# Editing a minibinder against photosystem II extrinsic protein V

The target was photosystem II extrinsic protein V from *Limnospira maxima*.

Target sequence: LTEELRTFPINAQGDTAVLSLKEIKKGQQVFNAACAQCHALGVTRTNPDVNLSPEALALATPPRDNIAALVDYIKNPTTYDGFVEISELHPSLKSSDIFPKMRNISEDDLYNVAGYILLQPKVRGEQWG

Starting binder: GLRIHFKDPEKFDEEKMERIRRFVERLLEKYGVSEEDLEIIAKVPPKTDGIYMLVFVNGEPAQMVRLPP

Predicted structure:
Amino acid sequence: LTEELRTFPINAQGDTAVLSLKEIKKGQQVFNAACAQCHALGVTRTNPDVNLSPEALALATPPRDNIAALVDYIKNPTTYDGFVEISELHPSLKSSDIFPKMRNISEDDLYNVAGYILLQPKVRGEQWG
Amino acid sequence: GLRIHFKDPEKFDEEKMERIRRFVERLLEKYGVSEEDLEIIAKVPPKTDGIYMLVFVNGEPAQMVRLPP
Repeated sequence: LTEELRTFPINAQGDTAVLSLKEIKKGQQVFNAACAQCHALGVTRTNPDVNLSPEALALATPPRDNIAALVDYIKNPTTYDGFVEISELHPSLKSSDIFPKMRNISEDDLYNVAGYILLQPKVRGEQWG
Repeated sequence: GLRIHFKDPEKFDEEKMERIRRFVERLLEKYGVSEEDLEIIAKVPPKTDGIYMLVFVNGEPAQMVRLPP
């Protein structure tokens, strides 16, 4: 994994960050533990019309195609159109009773899993999403 | 039996419960399961009359769905 591949937008303003190999590995571990039950290979098992492809993330409201926006989504998940808060129905810090893997999720974990999600289309292409 | 967990129980009147019951009948047919194999988490979000549900079948998340008014 080159530094270029590990470089991601961190916000909507075009700023970028590089995640280390260690951060990517940690993001993978978080994804597999807390996300993959529904999102393996970037699909959404519970609603296949919406997935984790770059196109789907960009067309969300607000767009979720950067690290800060993905971190915000996991903290405050909404419907795809942005109008309805679903933090009690989607993995979040408010739904750890349903999704116990969320109980000990740190801010670093959120940052790392966001990077892992954005990495996948770069390395898997159309097999992601 | 069927396990439904209401996040906001005060918002679920008889009409909403009947909509859920009809939807559950369709779930049983769709997945070929009985009621003890289903678990549902339900909420009526603020400023809507829609019922949002996360449906588990045999312990696995299967659908996130909105039942409109």

All structures and binding outcomes here came from computation, not experiment.

## P61→Y

Binder P61, in strand 4, rested against target Q37 and C38. With P61→Y, the binder was expected to bind far less tightly than the starting design, which remained the incumbent. No reliable placement emerged, perhaps because tyrosine was too bulky for proline's site.

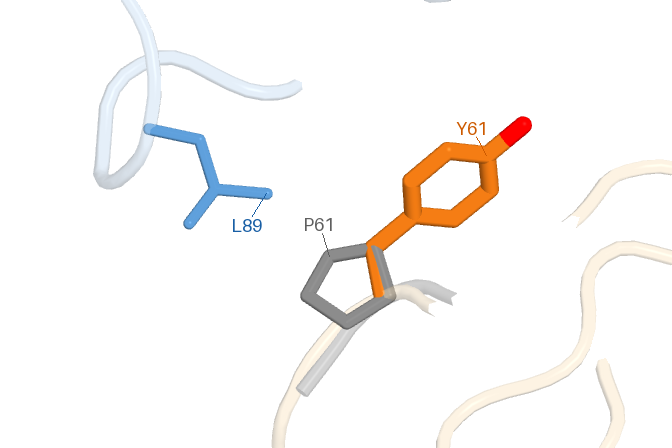
P61→Y near target L89, with the old binder overlaid on the new pose, the old side chain gray, the new one orange and target residues blue. Each close-up shows one of several predicted models, with close polar atoms joined by dashes; the description keeps to bonds found in a majority of the models.

## Y52→L

Binder Y52, in strand 3, touched target V84. Set against the incumbent, the Y52→L variant was predicted to be an equivalent binder and was not kept. Leucine met target I86 and L89 instead, while binder L54 and F56 lost target F99 and I98, respectively. These and other gains and losses may have cancelled.

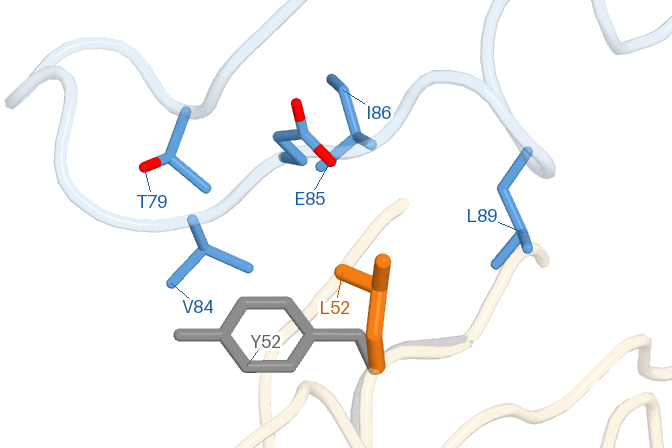
Y52→L with target V84, I86 and L89.

## P45→V and G59→Q

In the binder's loops, P45 lay against target V84 and G59 grazed target Q37. Together, P45→V and G59→Q appeared highly detrimental to predicted binding and were dropped. The binding mode became uncertain. Proline and glycine often shape loops, so either loss could have been responsible.

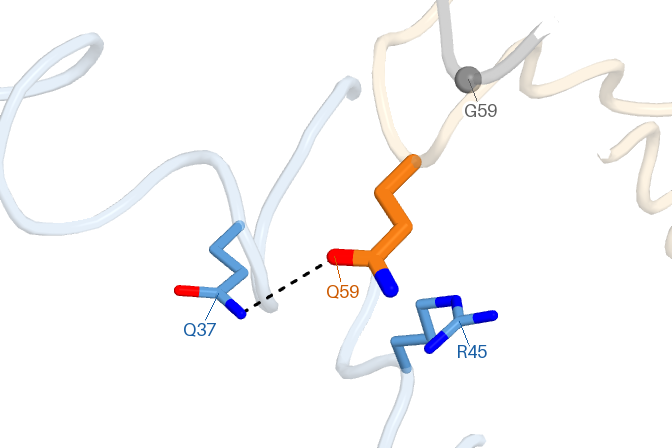
G59→Q with target Q37 and R45, the old binder overlaid on the new pose.

## K7→H and Q63→H

Binder loop residue K7 touched target E88 and formed a salt bridge with target D97; Q63, in strand 4, brushed target T46. With K7→H and Q63→H in place, modelled engagement was worse than the incumbent's, and neither was kept. The variant could not be placed confidently. Mostly neutral histidine may have sacrificed the salt bridge, though neither edit was tested alone.

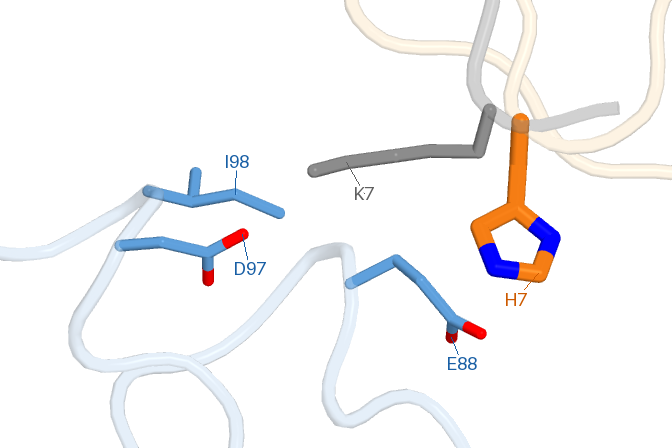
K7→H with target E88, D97 and I98.

## K7→R and R21→E

Binder K7 still met target E88 and D97, whereas R21, in helix 1, had no stable target contact. With K7→R and R21→E, the binder was predicted to bind more tightly and became the incumbent.

R7 retained lysine's contacts and added a hydrogen bond to the backbone of target E88. Binder E21 found no steady partner, and F56 lost target I98. Arginine's broad, charged tip plausibly served both the acid and the backbone, but its contribution was not separated from that of E21.

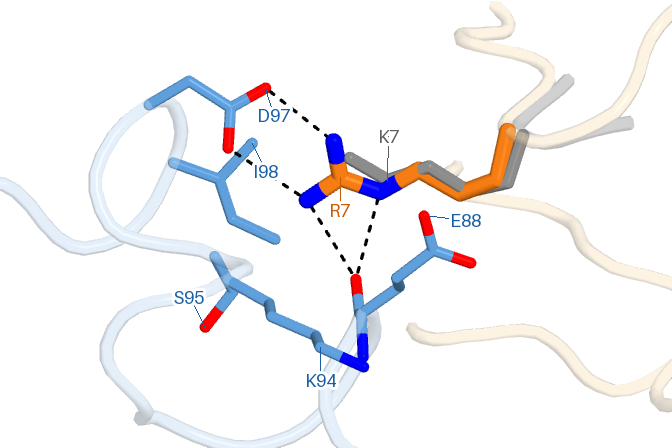
K7→R with target E88, K94, S95, D97 and I98.

## A62→Y

Binder A62, in strand 4, skimmed target R45 and T46. The A62→Y variant was no different from the incumbent in computed binding and was set aside. Tyrosine also only skimmed them, suggesting that the ring found nothing to fill. Binder E60 lost its hydrogen bond to target Q37.

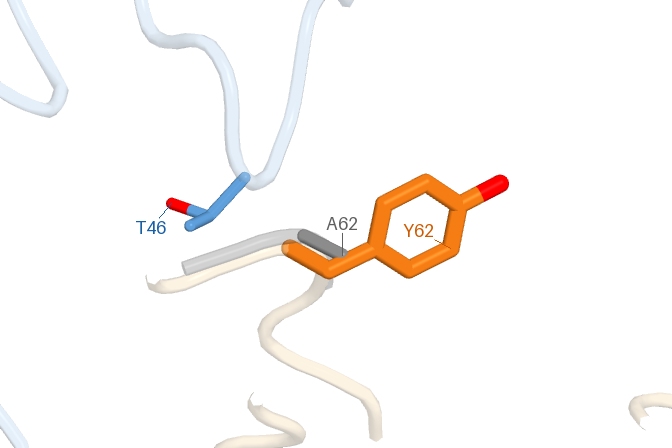
A62→Y with target T46.

## H5→L

Binder H5, in strand 1, lacked any persistent target contact. With H5→L, the binder was expected to bind more tightly, and the edit was carried forward. Leucine only brushed target D97 and I98, too little to explain the gain. A nonpolar side chain may simply have suited this strand better.

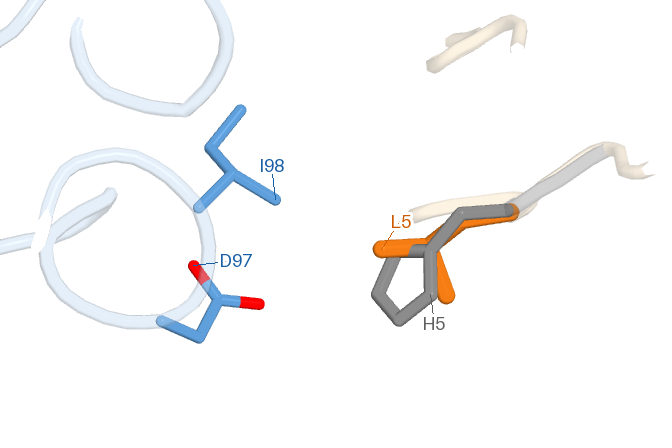
H5→L with target D97 and I98.

## Q63→E

Binder Q63 lightly touched target T46. Against the incumbent, the Q63→E variant was a weaker predicted binder and was discarded. Glutamate made the same faint contact, leaving the loss unexplained, although its negative charge may have been unfavorable.

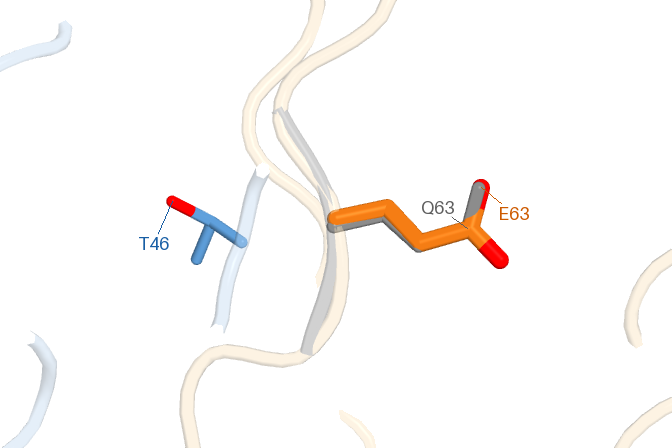
Q63→E with target T46.

## M64→Y

Binder M64, in strand 4, nestled against target L89 and H90 and shared a backbone hydrogen bond with target T46. M64→Y appeared detrimental to modelled binding and was rejected. The backbone bond survived, but the ring lay against target T46 and I86 instead, and binder F56 lost a contact with target F99. Rigid tyrosine probably could not follow flexible methionine into its niche.

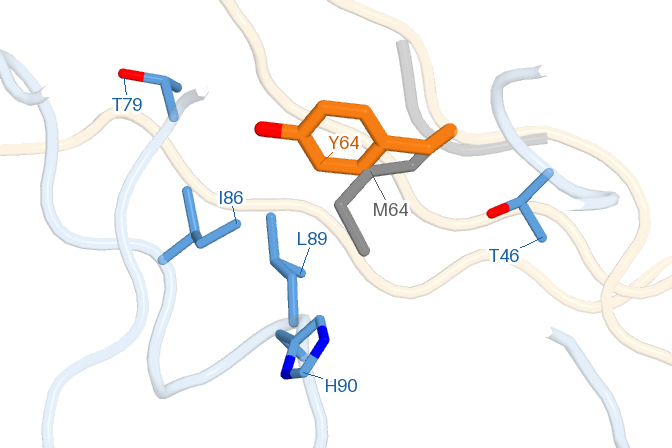
M64→Y with target T46, I86, L89 and H90.

## I41→V

Binder I41, in strand 2, sat against the hydrophobic target residues L89 and I98. With I41→V in place, the target was predicted to be engaged slightly better, making this the incumbent. Valine kept both contacts. Being one carbon smaller, it may have eased crowding while preserving the β-branching that suits strands.

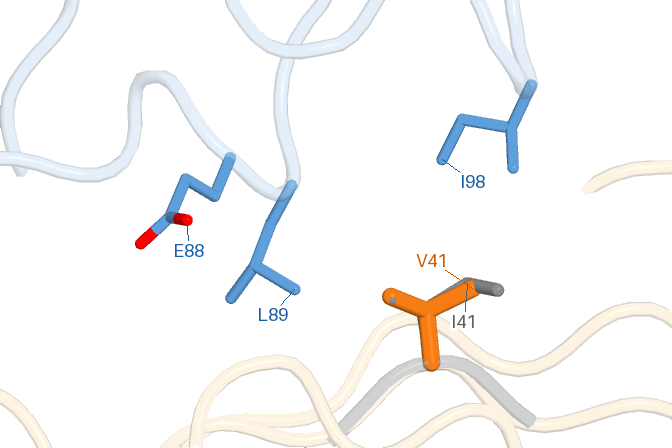
I41→V with target E88, L89 and I98.

## V41→L

Binder V41 now met target L89 and I98. With V41→L, the modelled binder appeared to bind far less tightly, so valine stayed. Leucine touched the same residues, and binder L5 even gained packing against target I98, so the contacts did not explain the drop. Since equally large isoleucine had been tolerated, branching probably mattered more than volume.

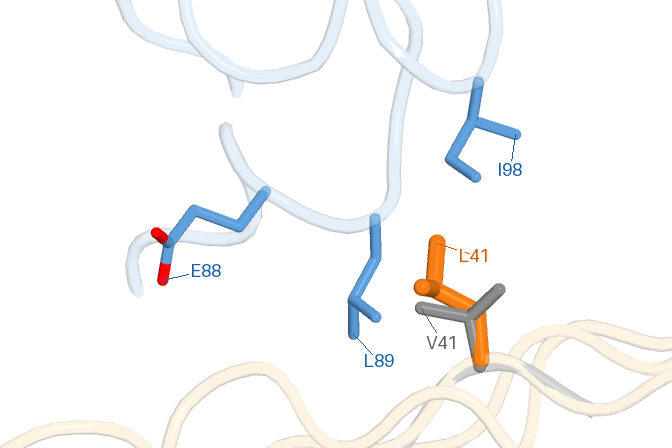
V41→L with target E88, L89 and I98.

## L5→F

Binder L5 grazed target D97 and I98. The L5→F variant matched the incumbent in predicted binding and was not adopted. Phenylalanine made no lasting target contact; binder T48 gained target V84, and E60 lost its bond to target Q37. This again suggested that nonpolar character mattered more than direct contact at position 5.

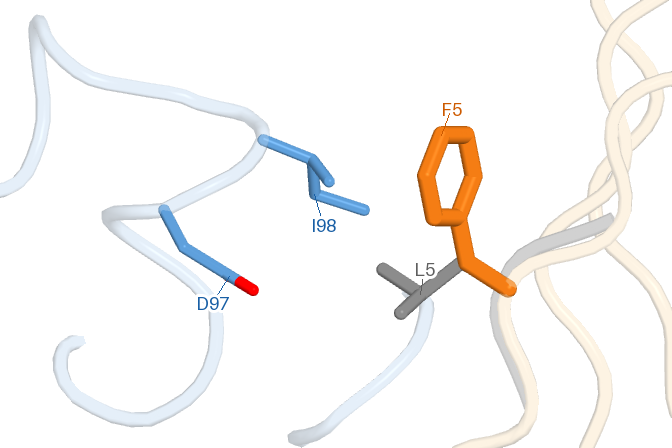
L5→F with target D97 and I98.

## M17→L

Binder M17, in helix 1, had no regular target partner. With M17→L, the binder was expected to bind just as tightly, and the incumbent stood. Binder P61 gained a backbone hydrogen bond to target R45, but leucine itself remained off the interface, probably explaining the tolerance.

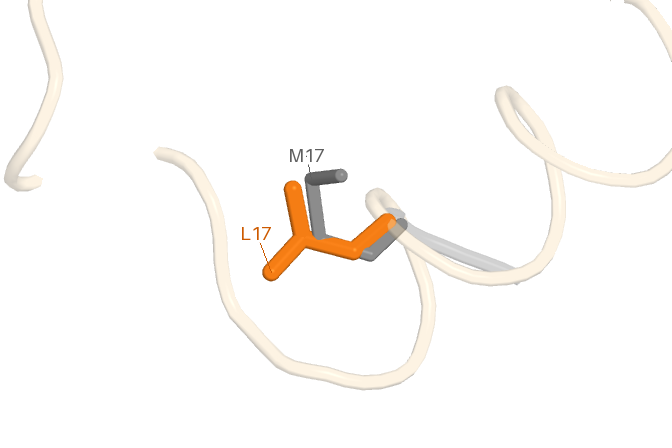
M17→L, with no target residue close enough to draw.

## M53→I

Binder M53, in strand 3, just reached target L89. Compared with the incumbent, the M53→I variant was computed to be an equivalent binder and was not retained. Isoleucine was equally peripheral. Binder L54 gained target L89 while E60 lost its bond to target Q37, possibly an even trade.

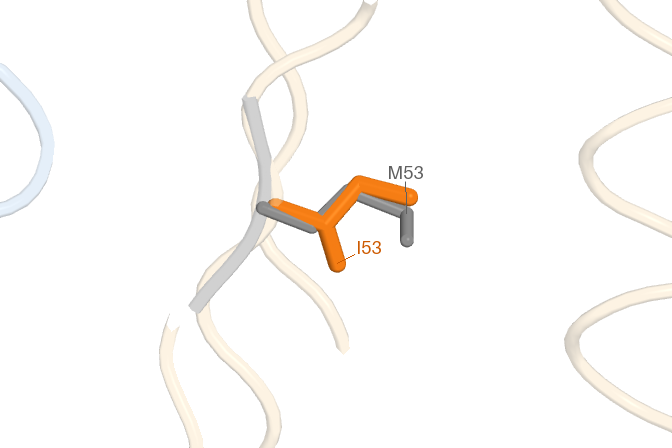
M53→I, with no target residue near enough to show.

## Y52→W and G59→T

Binder Y52 leaned on target V84, and G59 brushed target Q37. Y52→W with G59→T appeared strongly detrimental to predicted binding, and both were dropped. No dependable pose emerged. Both variants replacing G59 fared very poorly, suggesting that the loop needed glycine's flexibility, but each carried a second edit, here a bulky tryptophan.

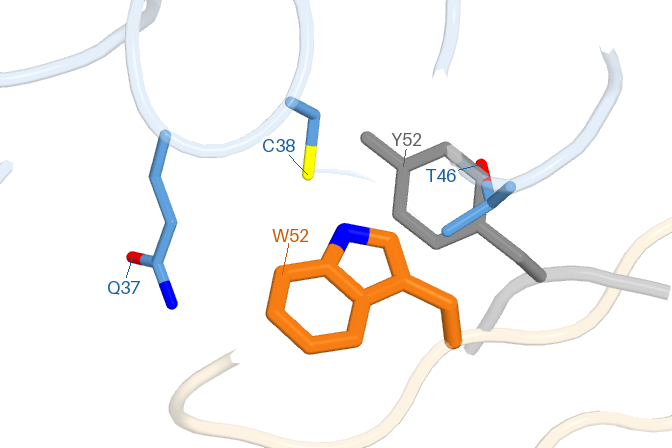
Y52→W with target Q37, C38 and T46, the old binder overlaid on the new pose.

## R7→Y

Binder R7 paired with target D97 and hydrogen-bonded to the backbone of target E88. With R7→Y in place, computed engagement was far worse than the incumbent's, so arginine stayed. The binder's position became uncertain. Tyrosine could not supply the salt bridge, which, like the earlier histidine variant, pointed to a need for positive charge.

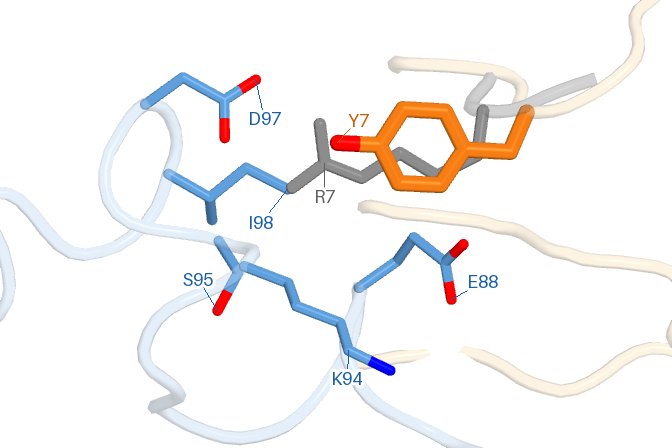
R7→Y with target E88, K94, S95, D97 and I98.

## M64→Q

Binder M64 still contacted target L89 and H90, with its backbone bonded to target T46. With M64→Q, the binder was predicted to bind far less tightly, and methionine was retained.

Glutamine kept the backbone bond and hydrogen-bonded to the backbone of target L89, but lost methionine's packing. Among other shifts, binder R7 traded its hydrogen bond to target E88 for a salt bridge, and E60 lost its bond to target Q37. As with tyrosine, new contacts apparently could not replace packing against target L89 and H90.

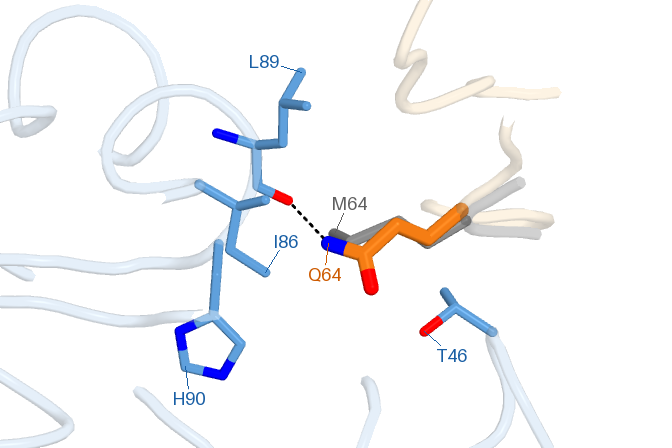
M64→Q with target T46, I86, L89 and H90.

## The final design

The best design carried H5→L, K7→R, R21→E and I41→V. It was predicted to bind far better than the start, with a confidently modelled interface.

Final binder: GLRILFRDPEKFDEEKMERIERFVERLLEKYGVSEEDLEIVAKVPPKTDGIYMLVFVNGEPAQMVRLPP

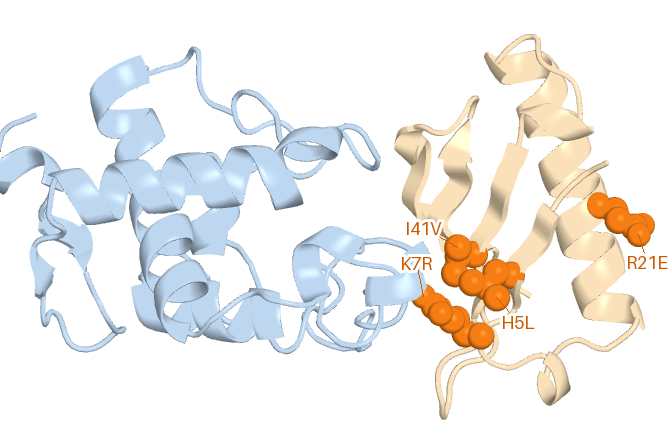
The final complex, with the target pale blue, the binder pale orange and side chains differing from the start as orange spheres.

## What this target wants from a binder

The predictions favored a positive side chain at binder position 7, with arginine in the best design reaching target D97 and the E88 backbone. They favored a small, β-branched hydrophobic residue at 41 against target L89 and I98, and flexible, nonpolar methionine at 64 against target L89 and H90. Proline suited position 61, beside target Q37 and C38, and a nonpolar residue suited position 5.

Binder K43 paired with target E88, P45 and Y52 covered target V84, L54 met target F99, and E60 bonded to target Q37. Of these, only Y52 was edited alone, and leucine served about as well.

The predictions disfavored tyrosine at binder positions 7, 61 and 64, leucine at 41, glutamate at 63 and glutamine at 64. Less certainly, because those edits came in pairs, they also argued against replacing binder P45 or G59.